Binder substitutions against a Streptomyces DUF6907 protein

A histidine sits on a strand of the target site, in company with two phenylalanines and bordered by loops rich in acidic side chains. The target is a DUF6907 domain-containing protein from Streptomyces, possibly shown here as just one domain, and its partner is a helical minibinder of 85 residues.

Target sequence: MQDPIRSITLPTIDHGDVTIPEPSWCAGHAHHDPQAVRDDLVHVGPMQLLIVDEWRLGIAFLFYAPYSGQQQPRAAVHLDYGSGHAGLIPADLYALAAAMDGGADKVRALADQLAAILAGGAR

Starting binder: SKKAKINYGIRMLVILLGYYLQGDRSPRIVAKVIKVLNKLKEVVDDPIELSYLDRMIEILEIGDPKYDDELSELETEFIQRALDN

A model of the two together, with the target as the first chain:
Amino acid sequence: MQDPIRSITLPTIDHGDVTIPEPSWCAGHAHHDPQAVRDDLVHVGPMQLLIVDEWRLGIAFLFYAPYSGQQQPRAAVHLDYGSGHAGLIPADLYALAAAMDGGADKVRALADQLAAILAGGAR
Amino acid sequence: SKKAKINYGIRMLVILLGYYLQGDRSPRIVAKVIKVLNKLKEVVDDPIELSYLDRMIEILEIGDPKYDDELSELETEFIQRALDN
Repeated sequence: MQDPIRSITLPTIDHGDVTIPEPSWCAGHAHHDPQAVRDDLVHVGPMQLLIVDEWRLGIAFLFYAPYSGQQQPRAAVHLDYGSGHAGLIPADLYALAAAMDGGADKVRALADQLAAILAGGAR
Repeated sequence: SKKAKINYGIRMLVILLGYYLQGDRSPRIVAKVIKVLNKLKEVVDDPIELSYLDRMIEILEIGDPKYDDELSELETEFIQRALDN
């Protein structure tokens, strides 16, 4: 069974109104800049917060810019690299390990989602 | 909403600054990152967040890779603070 193909029409300064397929994972275009050029059109997925309690590990999301030369949807990841923590006791280290496991689960889920999109995108 | 606009800008910043820090130094990428930073400045109220955005723009206008670590740290500090607000 095939899901219906959705489209979105977005204004661009250099190609007028452009109609593109709207992926099911796209979080929408409410904040589209009407002064954008066509090459800047992009679909972004929901921001996945890689956070467990006080441990902020980063963010991840899917994106696809059909006129940028990008051939397929991809993921973007920003890791909270460079933050330091000192004075940790064993309970803090166990909490960190749990946060890393939770973050890994979210990243694996995003990878599974992307793999499914890429496998189905030939259709 | 203002929070939704900031979250959108963060995702654009992560994509574009990611390309820049991975080695794409083209004027087109630099211009796009600066455009996103300026859009974020239009919606951010916090003077500390604004100072991070201003310094990132300044670094990108210089364009010297020796500032890459500072640029990456500024991105992290901005994202952390903006998501807490």

Every structure and every effect on binding described here is computed, not measured. Each round makes one or two substitutions in the template, the best design so far, and compares the result with it.

Round 1. Problem: Does I79L improve predicted binding, or is it a liability? Solution: Neither; it's neutral, and the template stays. In binder helix 4, leucine rests against target His78 just as isoleucine does, so the two similar hydrocarbons appear interchangeable in this setting.

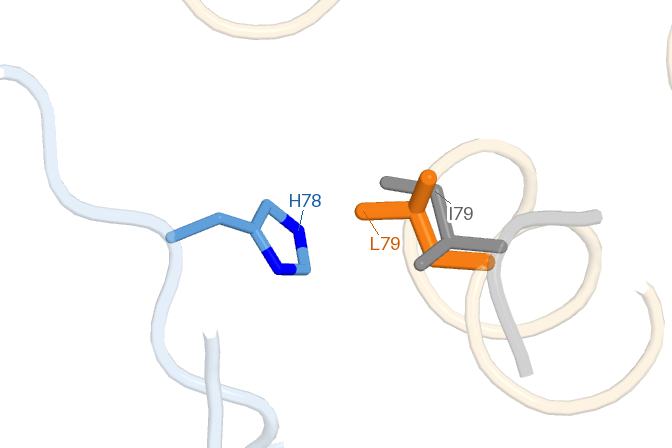
I79L beside target His78, with the old side chain gray, the new one orange and target residues blue. Dashes in these pictures mark polar contacts in a single prediction; the description keeps to bonds found in a majority of the models.

Round 2. Problem: Could M12F with I15Q give the binder a tighter modelled hold? Solution: No, a far looser one, and both are dropped. In the template's helix 1, Met12 lies against target Val42 and Val44, and Ile15 against target Phe61 and Phe63. The variant cannot be placed reliably. Either a bulky ring or a polar amide might upset this hydrophobic patch.

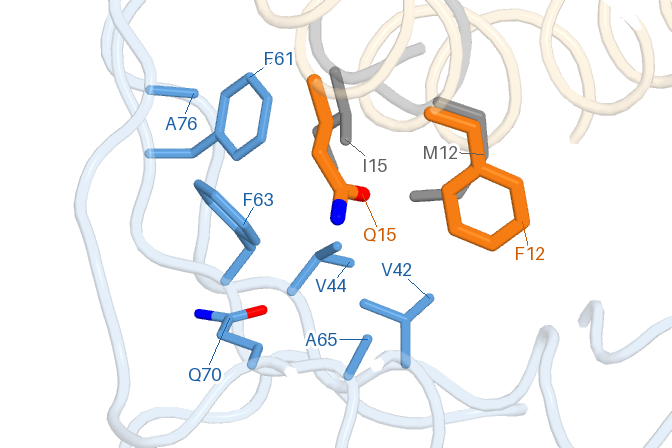
M12F and I15Q with target Val42, Val44, Phe61 and Phe63.

Round 3. Problem: Is predicted binding impaired by K32R? Solution: No, it's preserved, and the template keeps lysine. Both side chains reach from binder helix 2 to form a salt bridge with target Asp40. Binder Arg28 also pairs with Asp40 in the variant, to no evident benefit.

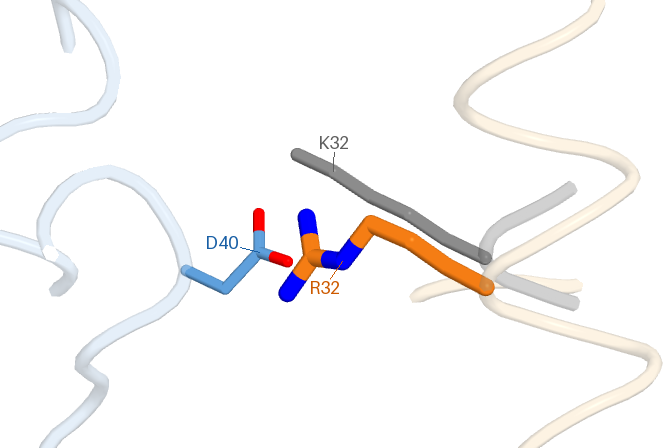
K32R beside target Asp40.

Round 4. Problem: Is N7D with Q80R deleterious to predicted binding? Solution: No; the pair is advantageous and enters the template. Position 7, in binder helix 1, touches target Met47 before and after. In binder helix 4, Gln80 hydrogen-bonds to target Arg56, Asp80 and Ser83, whereas arginine forms a salt bridge with that aspartate. Charge pairing is a plausible gain, but neither substitution is tested alone.

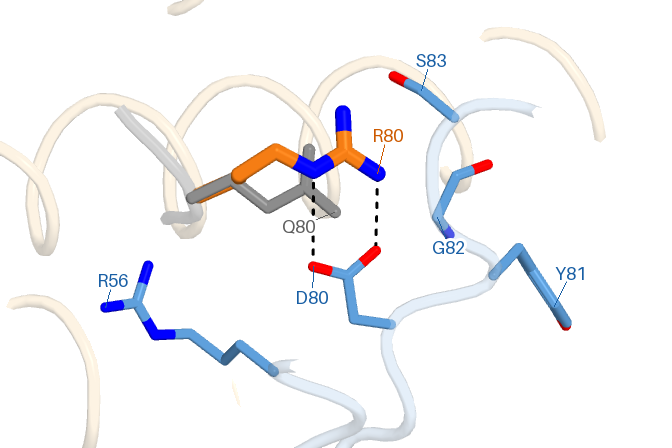
Q80R with target Arg56, Asp80 and Ser83.

Round 5. Problem: Is predicted binding lower or higher after D7S? Solution: Neither; it is essentially the same, and Asp7 stays in the binder. The smaller serine only grazes target Met47, suggesting that neither aspartate's charge nor its contact there counts for much.

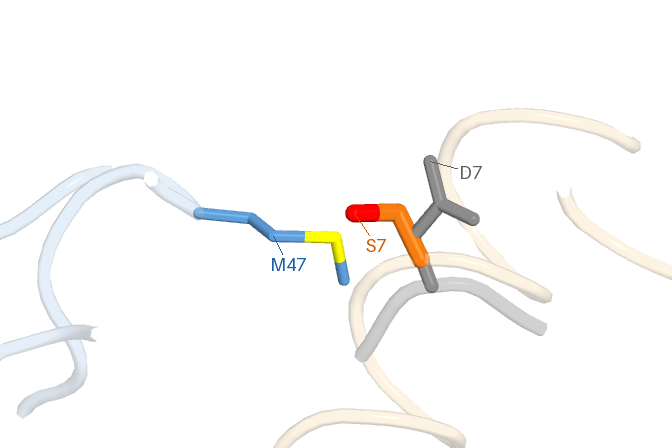
D7S beside target Met47.

Round 6. Problem: What is the predicted binding outcome of A4L? Solution: Greatly improved binding, and the template takes Leu4. Near the start of binder helix 1, alanine hardly reaches target His31, while leucine lies against it, probably covering part of the ring. Binder helix 4 also shifts: Thr76 gains contact with target Leu57 and a hydrogen bond to target Asp80, Ile79 leaves target His78 for Ile59, and Arg80 loses its salt bridge.

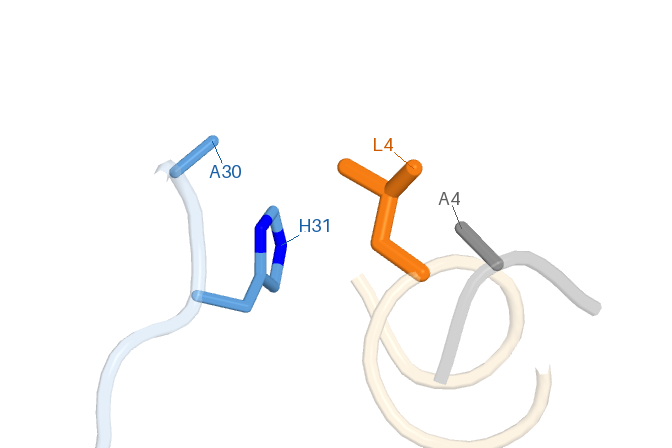
A4L with target Ala30 and His31.

Round 7. Problem: Does I10D improve predicted binding, or is it a liability? Solution: It's a severe liability and is discarded. Ile10, in binder helix 1, nestles against target Met47, which aspartate scarcely touches. A short, charged side chain is probably a poor partner for nonpolar methionine.

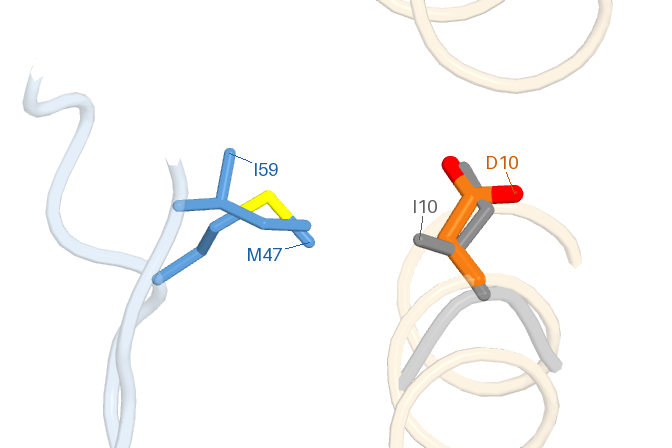
I10D with target Met47 and Ile59.

Round 8. Problem: Could L4D with S72N tighten the modelled hold? Solution: No, it is far looser, and neither is kept. Binder Asp4 still meets target His31 but offers less nonpolar surface than leucine. Binder position 72, in helix 4, only brushes target His78 either way. That points toward L4D as the cause, without isolating it.

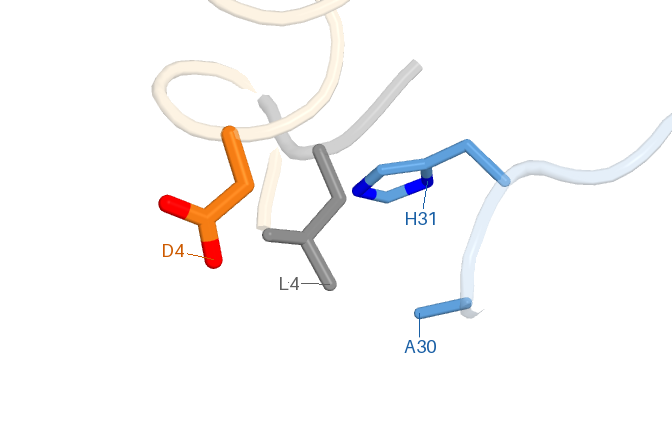
L4D with target Ala30 and His31.

Round 9. Problem: Is predicted binding impaired by R80K? Solution: Yes, heavily, so arginine remains. Binder Arg80 by now lies along target Glu54 and Trp55 and hydrogen-bonds to the backbone of target Asp53 and Trp55. Lysine instead pairs with target Asp80, and binder Thr76 and Ile79 lose target Leu57. Charge alone seems insufficient; arginine's broad head, with several hydrogen-bond donors, may suit the loop better.

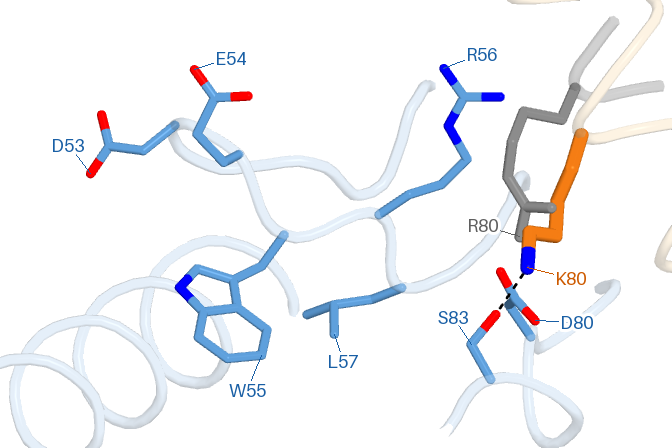
R80K with target Asp53, Glu54, Trp55 and Asp80.

Round 10. Problem: Is S1G with I15M deleterious to predicted binding? Solution: Yes, strongly, and the template stands. The binder's first residue hardly touches target His31 in either form. Binder Met15 keeps isoleucine's contacts with target Phe61 and Phe63 and adds Val42. Flexible methionine may fit less snugly, but the contacts do not explain the loss, and glycine could contribute.

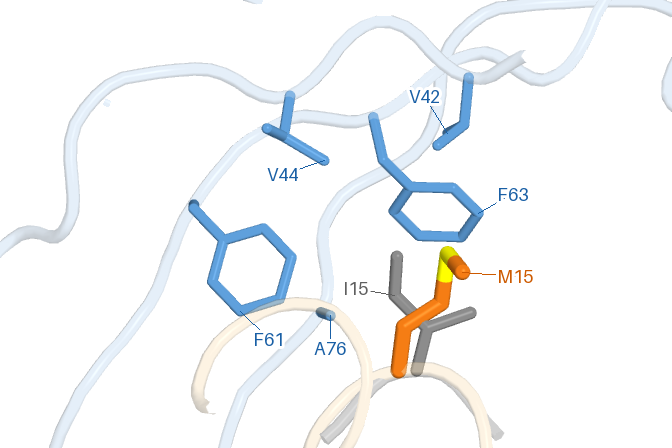
I15M with target Val42, Phe61 and Phe63.

Round 11. Problem: Is predicted binding lower or higher after E49M? Solution: Much lower, so the binder keeps Glu49. Neither side chain at this helix 3 position makes lasting contact with the target. Binder Thr76 and Ile79 lose target Leu57, hinting at an indirect effect, but the cause is unclear.

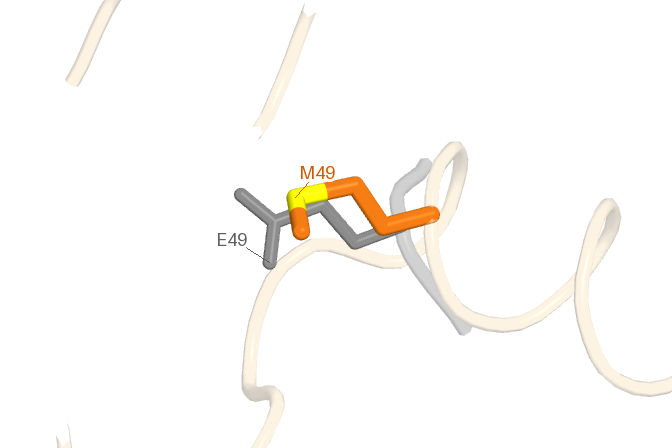
E49M, with no target residue near enough to draw.

Round 12. Problem: What is the predicted binding outcome of L4F? Solution: Impaired binding, and leucine stays. Binder Phe4 also lies against target His31, so the contacts give no explanation. Perhaps the larger, rigid ring fits less well than leucine's branched chain.

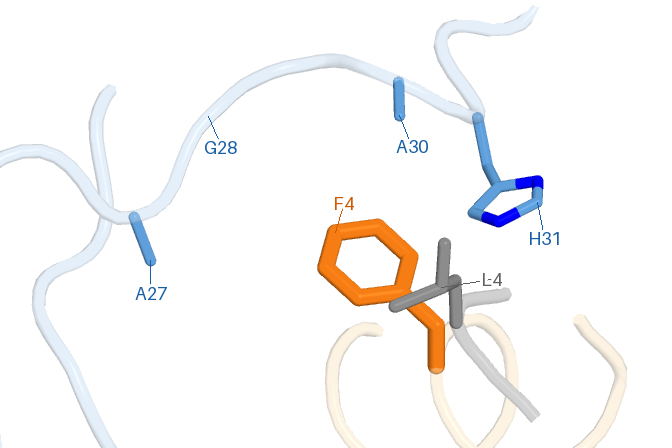
L4F with target Ala27, Ala30 and His31.

Round 13. Problem: Does L4K improve predicted binding, or is it a liability? Solution: It's a major liability and is set aside. Binder Lys4 still touches target His31, but binder Thr76 and Ile79 come away from target Leu57. A charged, flexible side chain may anchor helix 1 less well, with effects across the interface.

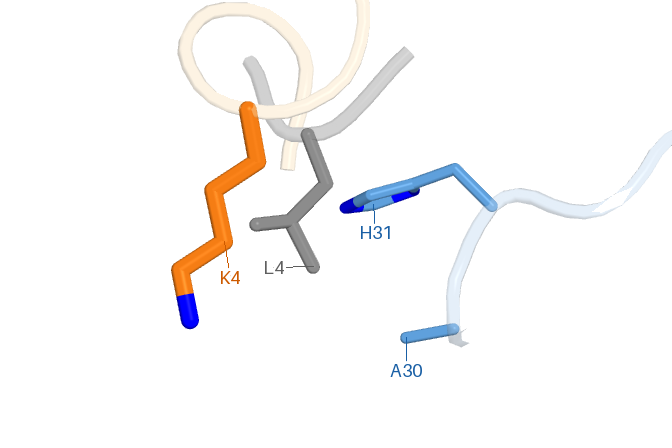
L4K with target Ala30 and His31.

Round 14. Problem: Could L4E with T76S give a tighter modelled hold? Solution: No, a much looser hold, and the template is unchanged. Binder Glu4 touches target His31 and adds a hydrogen bond to it. Binder Ser76 keeps threonine's hydrogen bond to target His78 but loses target Leu57 and Asp80, possibly for want of a methyl group. Either substitution could be responsible.

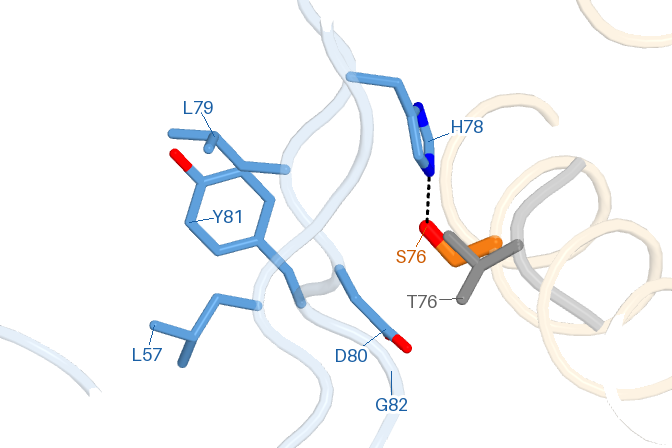
T76S with target Leu57, His78 and Asp80.

Round 15. Problem: Is predicted binding impaired by V14F with R80K? Solution: Yes, badly, and both are rejected. The variant has no trustworthy placement on the target. In the template, binder Val14 in helix 1 fits against target Ile59, Phe61 and His78, where phenylalanine might be crowded. Since R80K is already costly alone, the effect of V14F remains unknown.

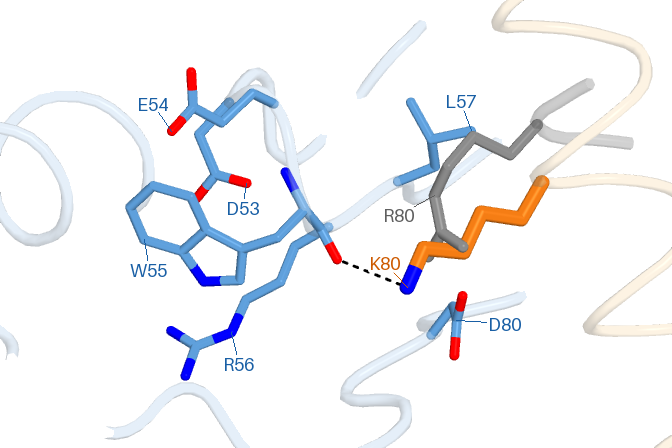
R80K with target Asp53, Glu54, Trp55 and Asp80.

Round 16. Problem: Is I10V deleterious to predicted binding? Solution: Yes, though less so than I10D, and isoleucine stays. Binder Val10 still meets target Met47, but binder Tyr19 loses target Phe63 and binder Ile79 loses target Ile59. Valine is one carbon shorter, so reach seems to matter here as well as nonpolar character.

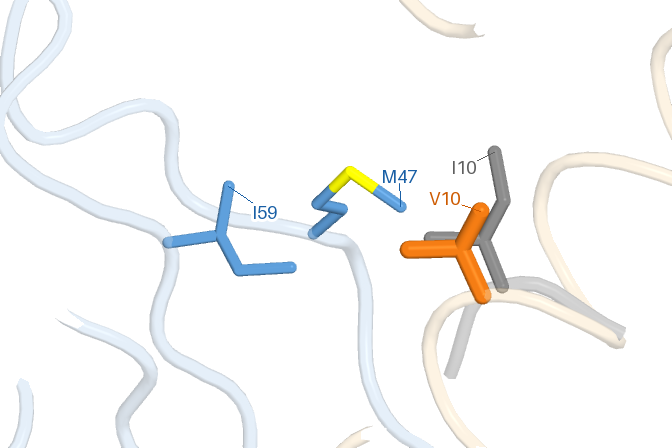
I10V with target Met47 and Ile59.

Round 17. Problem: Is predicted binding lower or higher after K5P? Solution: Lower, and the template retains Lys5. Both residues touch target His31, but binder Lys35 loses its salt bridge to target Asp40. Proline lacks a backbone amide hydrogen and may distort the beginning of binder helix 1.

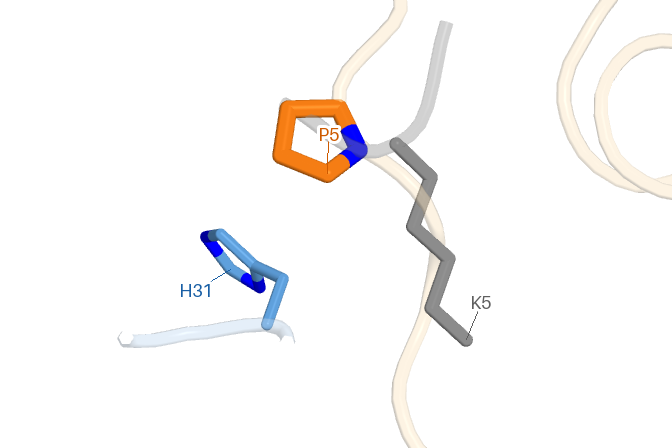
K5P beside target His31.

Round 18. Problem: What is the predicted binding outcome of L4E with S72N? Solution: Severely impaired binding; neither is carried forward. Binder Glu4 remains against target His31, and binder Asn72, like serine, only skims target His78. The loss fits a preference for an uncharged residue at position 4, although S72N is never tested alone.

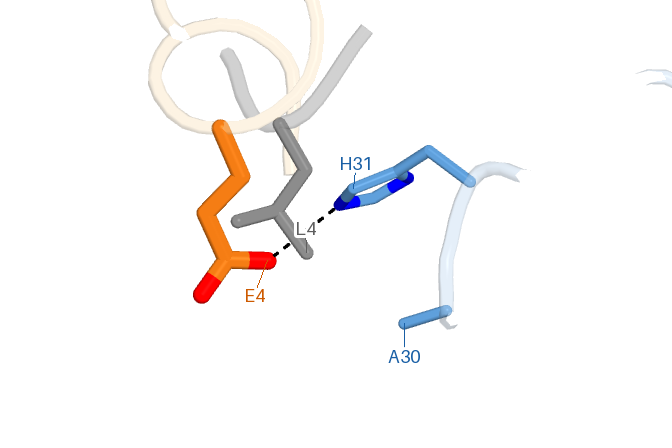
L4E with target Ala30 and His31.

Round 19. Problem: Does E75W improve predicted binding, or is it a liability? Solution: It's a serious liability, so glutamate stays. Glu75, in binder helix 4, both touches target His78 and hydrogen-bonds to it. Tryptophan keeps only the touch, and binder Ile79 loses target Ile59. The missing polar bond or the added bulk could account for this.

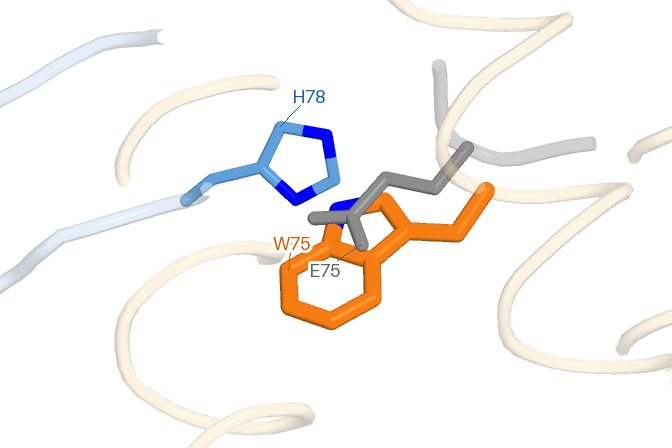
E75W beside target His78.

The best design overall is the template from round 6, carrying A4L, N7D and Q80R. It is predicted to bind far better than the starting binder, and its interface is modelled with confidence.

Final binder: SKKLKIDYGIRMLVILLGYYLQGDRSPRIVAKVIKVLNKLKEVVDDPIELSYLDRMIEILEIGDPKYDDELSELETEFIRRALDN

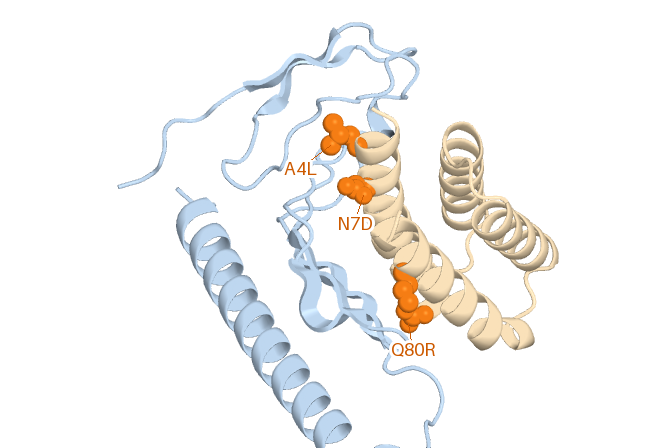
The final complex, with the target pale blue, the binder pale orange and side chains that differ from the start as orange spheres.

What does this target want from a binder? Along binder helix 1, the predictions favor medium-sized nonpolar side chains: Leu4 against target His31 and Ile10 against target Met47. Binder Met12, Val14 and Ile15 cover the patch formed by target Val42, Ile59, Phe61 and Phe63, though they are only ever changed in pairs with other positions. Binder Tyr8, Arg11 and Tyr19 extend this face but are untested.

Along binder helix 4, the predictions favor Glu75 and Thr76 as hydrogen-bond partners for target His78, an aliphatic residue at 79, and Arg80 reaching the backbone of target Asp53 and Trp55. Lysines in binder helix 2 supply positive charge for target Asp33 and Asp40. Arginine serves equally at binder position 32, as does serine at 7.

The predictions argue against charge or phenylalanine at binder position 4, proline at 5, shorter or charged side chains at 10, tryptophan at 75 and lysine at 80. They also favor keeping binder Glu49, despite its lack of steady contact with the target.